# Side-chain swaps in a minibinder against a Streptomyces TetR/AcrR family protein

The starting design is an 86-residue minibinder that lies against its target mainly through an N-terminal loop and its third and fourth helices. The target is a TetR/AcrR family transcriptional regulator C-terminal ligand-binding domain-containing protein from Streptomyces. All structures and binding effects described here are computed, and none has been measured.

Target sequence: MDPAEIDTGSLRGDFHAMAVREDDCSMEQDTALMRSLVMAVHNSPELLQEFREWLIEPEMAEINKVLQRAVERGEIRADNPAIEYVLHMMLGAFVARNLIDGLPPTQEFLLSYVNAVVLPALGA

Starting design: MFFFKNRKKYKFIKQEILEELGDDDDEDVDEIEEILEEMDEFLEGDDDDELKKKIFDSMKELIEKLKESGNTKLLILLIKLFVAFV

In silico complex, binder last:
Amino acid sequence: MDPAEIDTGSLRGDFHAMAVREDDCSMEQDTALMRSLVMAVHNSPELLQEFREWLIEPEMAEINKVLQRAVERGEIRADNPAIEYVLHMMLGAFVARNLIDGLPPTQEFLLSYVNAVVLPALGA
Amino acid sequence: MFFFKNRKKYKFIKQEILEELGDDDDEDVDEIEEILEEMDEFLEGDDDDELKKKIFDSMKELIEKLKESGNTKLLILLIKLFVAFV
Repeated sequence: MDPAEIDTGSLRGDFHAMAVREDDCSMEQDTALMRSLVMAVHNSPELLQEFREWLIEPEMAEINKVLQRAVERGEIRADNPAIEYVLHMMLGAFVARNLIDGLPPTQEFLLSYVNAVVLPALGA
Repeated sequence: MFFFKNRKKYKFIKQEILEELGDDDDEDVDEIEEILEEMDEFLEGDDDDELKKKIFDSMKELIEKLKESGNTKLLILLIKLFVAFV
């Protein structure tokens, strides 16, 4: 299935699909490599711009598609201020899990976080 | 990527990387080409977790090396490769 086509018909379903997108072993490996990339780019405006252009902006665009469909379905208000922070919340939890808990992010962790934090912030 | 995989672009990005690398006789370029061969093997096979770990360990080591040498060009290629593969 094409990952860029998460569209389950509901905001909750879409966010749950995002949370289980990757198995726990692969997620741990992705996170470890991501930490190395963050450390490599954070001191270089040129590298950071490439990181944002190639990774961050496409993720933001896909999240915005999910959110726009939810707005059209009436699941969230178009002017909800949390909309602009969804990637910050999702990526922040993903990256920070290891620092805060000493554990890798897992499907269970992301599902719990989506249900407890992200969906309620969106009024869902 | 993190929540939205986009592996449809891997073959295209791999070709761009190979064209940009050309036939340079450089140890770091050789390492990237080796990583690409392993990525091809992984994508043709059955989700081999050990091979994925080997690939990512190699990328992690190369990232550190390129950061220390200040090789911005190759670091940009590794960013693209990470995005295309993940």

In the binder's loop, Phe2, Phe3 and Phe4 meet a largely hydrophobic surface that includes target Met18, Met34, Met90 and Phe94. Helix 3 follows the target from Cys25 to Ala40, while helix 4 covers target Leu47, Phe51, Trp54 and Leu55. Each candidate is made from the best design so far, called the parent, and compared with it.

## 1. p.Phe4Tyr/p.Phe82Ile

The p.Phe4Tyr/p.Phe82Ile candidate ranks lower than the starting design. Binder Phe4 nestles among target Ile6, Met18, Glu62, Ile63 and Val66, whereas tyrosine only grazes target Glu59 and Glu62. In helix 4, Ile82 keeps target Leu33 and Leu37 but no longer reaches Met34 or Leu55. Both swaps give up hydrophobic packing, so either could be responsible.

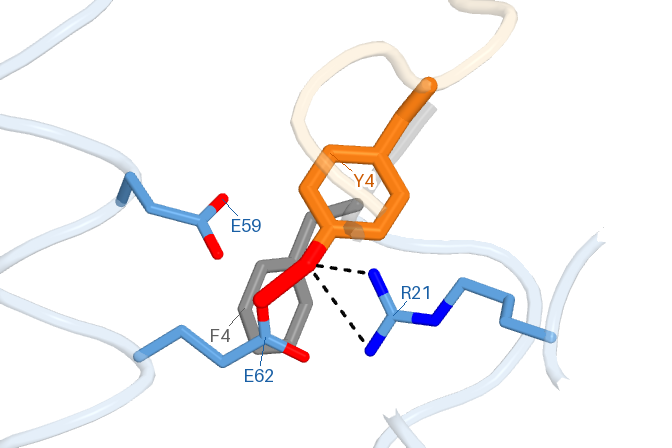
The p.Phe4Tyr site, with the parent overlaid on the new pose, shows the old side chain in gray, the new in orange and target Arg21, Glu59 and Glu62 in blue. In every panel, a dashed line is a polar contact in that particular model; a bond that most other predictions lack is treated as absent in the text.

## 2. p.Lys60Asn/p.Lys80Met

Predicted affinity decreases sharply with p.Lys60Asn/p.Lys80Met. In the parent, Lys60 of helix 3 brushes target Leu33 and Ser36, and Lys80 of helix 4 lies against target Trp54. The candidate cannot be placed reliably, leaving no new contacts to interpret. Lysine can offer an indole ring both a hydrocarbon stem and a positive charge, and methionine's lack of that charge may matter.

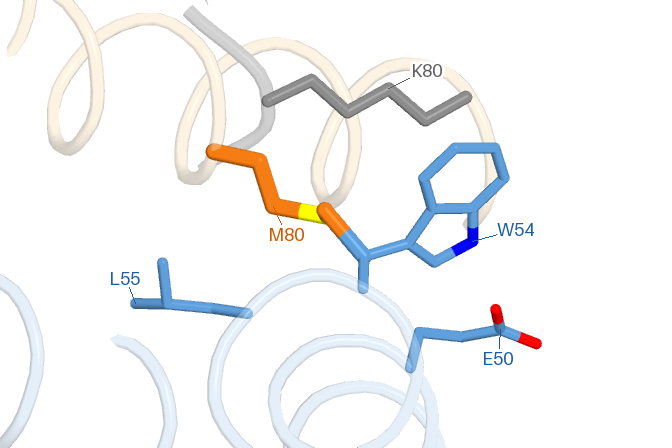
The p.Lys80Met swap is shown with target Glu50, Trp54 and Leu55.

## 3. p.Met1Leu/p.Ile63Glu

With p.Met1Leu/p.Ile63Glu, the design comes out behind in the prediction. Leu1 keeps methionine's contact with target Leu55, but meets target Glu59 through a backbone hydrogen bond in place of packing. In helix 3, Glu63 still touches target Ser36 and Leu37 and adds a hydrogen bond to the serine. Holding a carboxylate beside leucine may cost more than that bond returns, and binder Lys52 also loses its salt bridge to target Asp30.

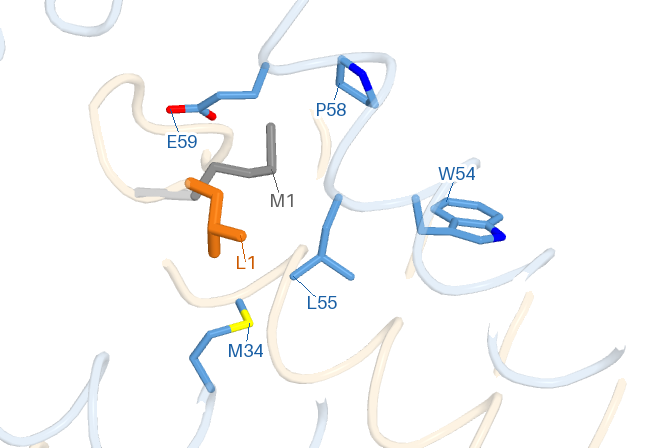
The p.Met1Leu swap appears with target Met34, Leu55 and Glu59.

## 4. p.Phe3Arg/p.Lys52Asn

The p.Phe3Arg/p.Lys52Asn candidate scores far below the parent and has no dependable pose. One swap puts a charge where the loop's Phe3 rests on target Met18 and Met90, and the other removes the helix 3 salt bridge to target Asp30. Arginine seems poorly suited to a methionine surface, though the two effects cannot be separated.

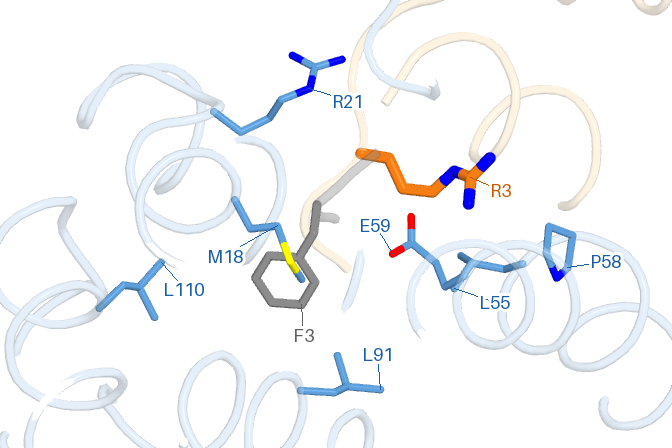
The p.Phe3Arg swap is overlaid on the parent's pose near target Met18, Arg21 and Glu59.

## 5. p.Phe4Asn/p.Leu75Phe

Together, p.Phe4Asn/p.Leu75Phe are predicted to diminish binding greatly, and no trustworthy arrangement of the complex emerges. A small polar amide replaces the loop ring that reaches target Ile6, Met18 and Val66, while a bulkier side chain replaces the helix 4 leucine on target Leu47. Lost hydrophobic burial and crowding are both plausible causes.

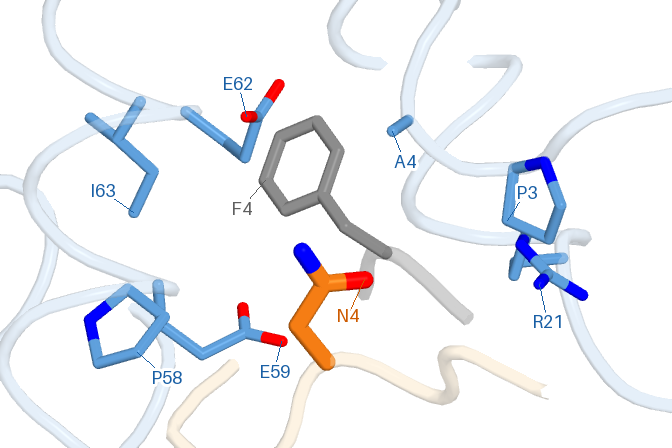
The p.Phe4Asn swap is superimposed on the parent's pose beside target Glu59, Glu62 and Ile63.

## 6. p.Ile63Val/p.Val83Ala

The p.Ile63Val/p.Val83Ala candidate ranks higher and replaces the starting design as the parent. Both side chains shrink yet keep their partners: binder Val63 lies on target Ser36 and Leu37, and Ala83, in helix 4, on target Trp54 and Leu55. The contacts therefore do not explain the gain, although smaller nonpolar groups might let the helices settle more comfortably.

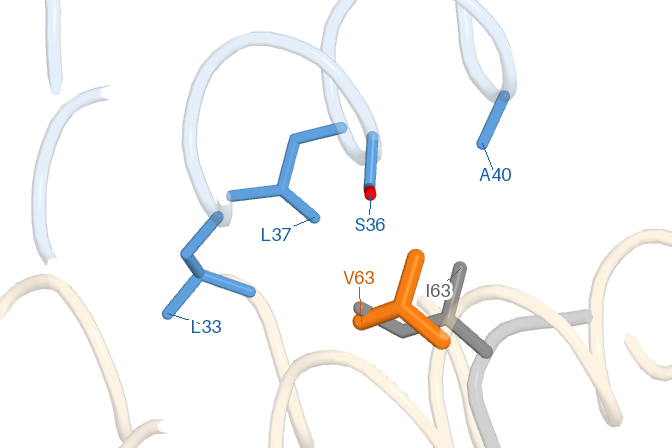
The p.Ile63Val swap is drawn with target Leu33, Ser36, Leu37 and Ala40.

## 7. p.Phe56Gln/p.Ala83Glu

The prediction puts p.Phe56Gln/p.Ala83Glu far behind the new parent. In helix 3, Gln56 stays on target Gln29 and trades the ring's packing against target Asp30 for a hydrogen bond. Glu83 loses target Trp54 and leaves a charged side chain against Leu55. The loss of nonpolar surface at either site may outweigh the polar gains, which include a salt bridge from binder Lys52 to target Glu22.

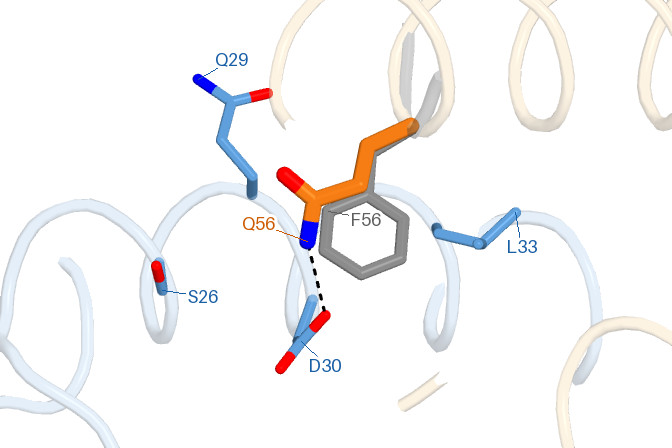
The p.Phe56Gln swap is shown with target Ser26, Gln29, Asp30 and Leu33.

## 8. p.Met1Pro/p.Thr72Arg

Predicted affinity is essentially unchanged by p.Met1Pro/p.Thr72Arg, so the parent stays. Pro1 leaves target Leu55 for Met34 and Phe94, keeps Glu59, and forms a backbone hydrogen bond with target Arg21. In helix 4, Arg72 retains target Leu47 but loses Glu46. The loop's phenylalanines exchange partners as well, suggesting that this segment can repack at little net cost.

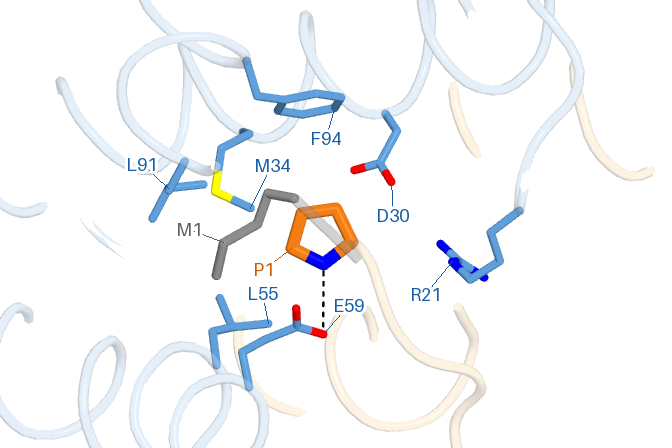
The p.Met1Pro swap appears among target Arg21, Met34, Leu55, Glu59 and Phe94.

## 9. p.Ile76Val/p.Lys80Gly

The p.Ile76Val/p.Lys80Gly candidate ranks much lower, and its position on the target is uncertain. Both swaps trim helix 4, where Ile76 meets target Glu46, Leu47 and Glu50, and Lys80 covers target Trp54. Glycine offers the indole no side chain and tends to destabilize helices. As in candidate 2, suspicion falls on the loss of Lys80, without proof.

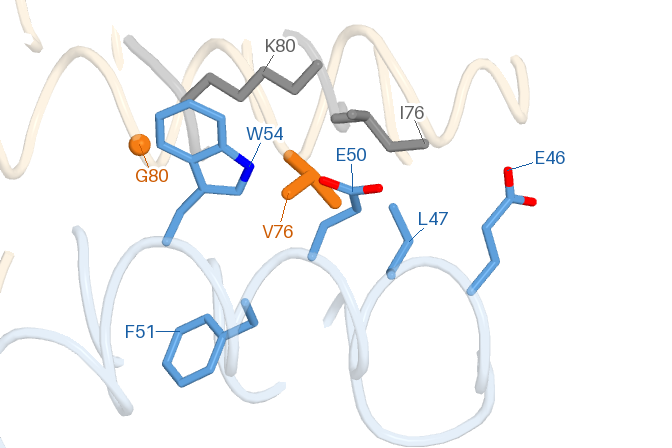
The p.Ile76Val/p.Lys80Gly swaps are overlaid on the parent's pose with target Glu46, Leu47, Glu50 and Trp54.

## 10. p.Phe3Tyr/p.Lys53His

With p.Phe3Tyr/p.Lys53His, the design scores about level with the parent and is not carried forward. Tyr3 preserves the packing on target Met18 and Met90, adds a hydrogen bond to the Met90 backbone, and engages target Glu59. In helix 3, His53 adds target Cys25 to lysine's contact with Gln29. Position 3 apparently tolerates another aromatic ring, but the extra contacts bring no evident advantage.

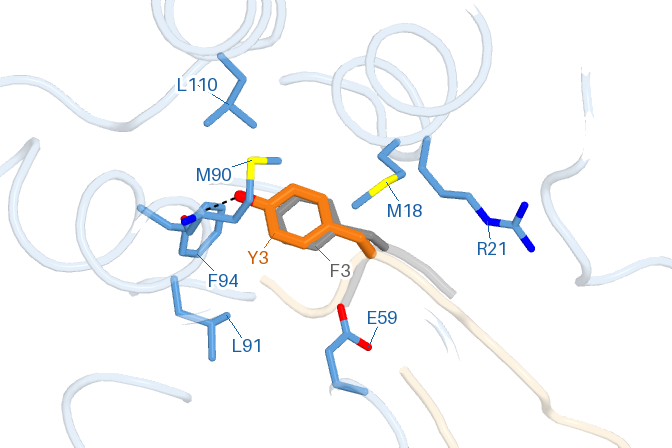
The p.Phe3Tyr swap is drawn with target Met18, Glu59 and Met90.

## 11. p.Phe4Val/p.Lys60Glu

The p.Phe4Val/p.Lys60Glu pair makes little difference to predicted binding, and the parent is retained. Val4 leaves the phenylalanine's site for target Ala4 and Arg21, while binder Phe3 picks up target Ile6 and Glu62. Glu60 exchanges lysine's packing on target Ala32 and Leu33 for a hydrogen bond to Ser36. Loop repacking or the new bond may compensate for the missing ring, so Phe4 does not appear indispensable.

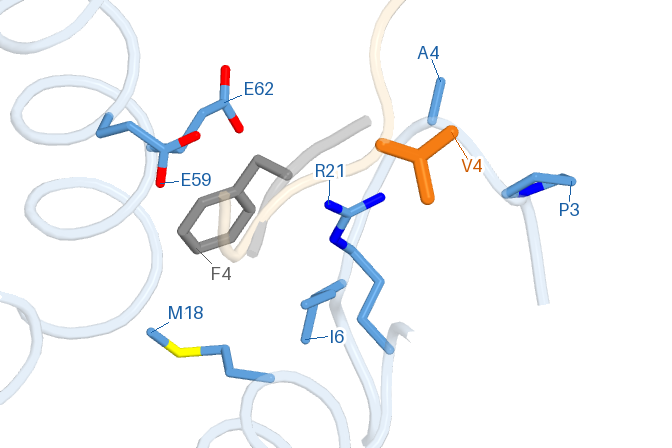
The p.Phe4Val swap is shown with target Ala4, Ile6, Met18 and Arg21.

## 12. p.Phe56Arg/p.Lys80Trp

Predicted affinity decreases steeply for p.Phe56Arg/p.Lys80Trp, which yields no reliable pose. Arginine replaces the ring against target Gln29 and Asp30, and a rigid indole replaces the flexible lysine on target Trp54. Methionine, glycine and tryptophan at binder position 80 have now all accompanied large losses. This suggests a preference for lysine, although a second swap is present each time.

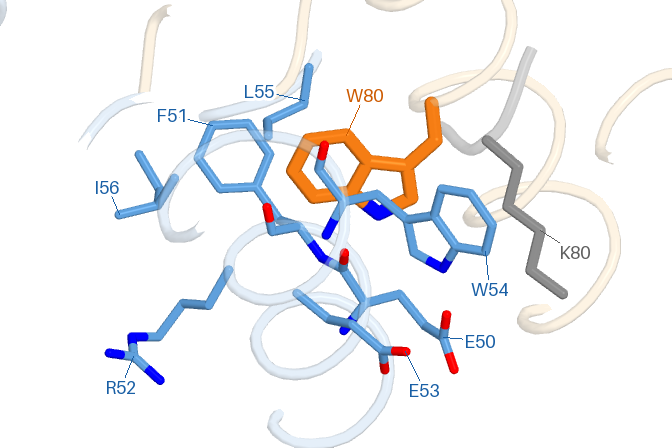
The p.Lys80Trp swap is superimposed on the parent's pose near target Glu50, Phe51, Trp54 and Leu55.

## 13. p.Phe56Tyr/p.Lys67Asp

The p.Phe56Tyr/p.Lys67Asp pair is predicted to boost binding, and this candidate becomes the parent. Tyr56 keeps target Gln29 and Asp30, reaches Leu33, and hydrogen-bonds to Asp30. Unlike glutamine, it supplies that bond without sacrificing the ring, which may be its advantage. Farther along helix 3, Asp67 keeps target Ala40 but loses Met39, and binder Glu64 comes against target Ser36. Either swap may contribute to the gain.

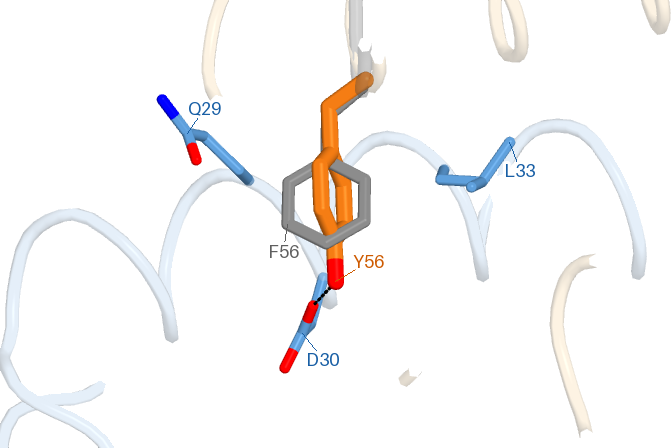
The p.Phe56Tyr swap appears beside target Gln29, Asp30 and Leu33.

## 14. p.Asn6Gln/p.Asp67Asn

The p.Asn6Gln/p.Asp67Asn candidate roughly ties with the parent and is set aside. In the binder's loop, Asn6 only skims target Pro3, and Gln6 is just as loosely associated with target Pro58, Glu59 and Glu62. Asn67 rests on target Ala40 as aspartate does, suggesting that a negative charge is not required there.

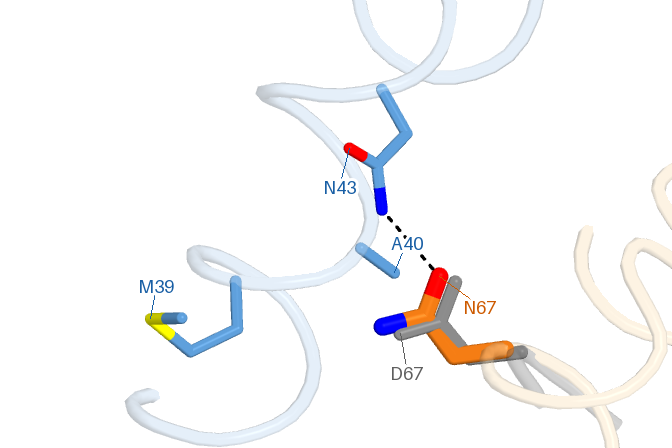
The p.Asp67Asn swap is drawn with target Met39, Ala40 and Asn43.

## 15. p.Phe82Tyr/p.Val86Gln

With p.Phe82Tyr/p.Val86Gln, the design comes out ahead in the prediction and becomes the parent. Tyr82 preserves the ring's packing on target Leu33, Met34, Leu37 and Leu55 and adds a hydrogen bond to target Asp30, although binder Tyr56 loses its own bond to that residue. At the C terminus, Gln86 hydrogen-bonds to target Arg21, which valine hardly reaches. Adding polar partners around intact packing probably helps, but neither swap is tested alone.

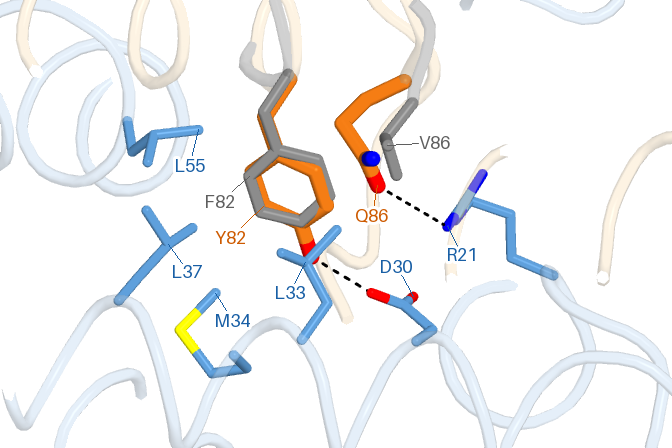
The p.Phe82Tyr/p.Val86Gln swaps are shown with target Arg21, Asp30, Leu33, Met34, Leu37 and Leu55.

## 16. p.Phe3Leu/p.Leu75Pro

The p.Phe3Leu/p.Leu75Pro candidate scores below the parent. Leu3 keeps target Met18 and Met90 and adds Phe94, and Pro75 still touches target Leu47, so local contacts offer little explanation. Proline lacks a backbone amide hydrogen and may distort helix 4. Binder Lys52 and Lys53 also lose contact with target Ser26, hinting at a wider shift.

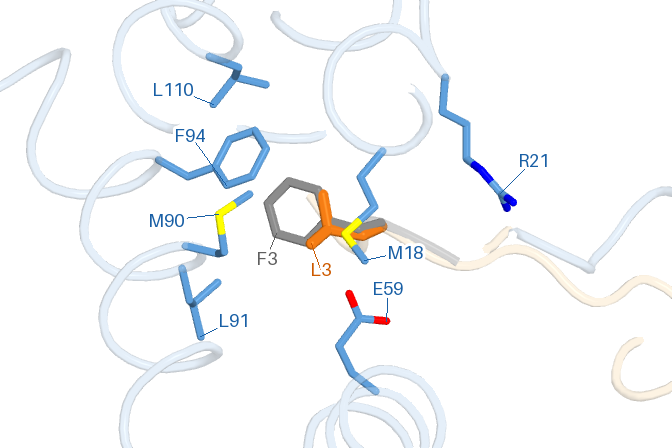
The p.Phe3Leu swap appears among target Met18, Arg21, Glu59, Met90 and Phe94.

## The resulting design and the target's preferences

Candidate 15 is the best overall, carrying p.Phe56Tyr/p.Ile63Val/p.Lys67Asp/p.Phe82Tyr/p.Val83Ala/p.Val86Gln. It ranks far higher than the starting design, and its interface is predicted with confidence.

Final design: MFFFKNRKKYKFIKQEILEELGDDDDEDVDEIEEILEEMDEFLEGDDDDELKKKIYDSMKELVEKLDESGNTKLLILLIKLYAAFQ

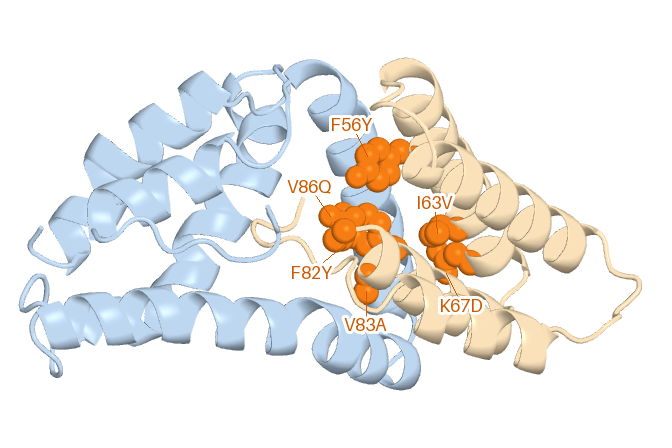
The whole complex shows the target in pale blue and the binder in pale orange, with side chains that differ from the start as orange spheres.

Because the swaps come in pairs, preferences at single positions remain inferences. In the binder's loop, the predictions favor hydrophobic residues at positions 2 to 4, with an aromatic ring at 3 against target Met18 and Met90. Position 4 accommodates phenylalanine or, with repacking, valine. In the helices, they favor tyrosines at 56 and 82, whose rings cover target Leu33 while offering hydroxyl groups near target Asp30. They also favor small nonpolar side chains at 63 and 83, leucine at 75, and lysine at 80 against target Trp54. Aspartate or asparagine serves at 67, and glutamine at 86 can reach target Arg21.

The predictions argue against charged residues at binder positions 3, 56, 63 and 83, tyrosine or asparagine at 4, glycine or proline within helix 4, and replacement of Lys80. On this target, new hydrogen bonds accompany predicted gains only where the hydrophobic packing is preserved.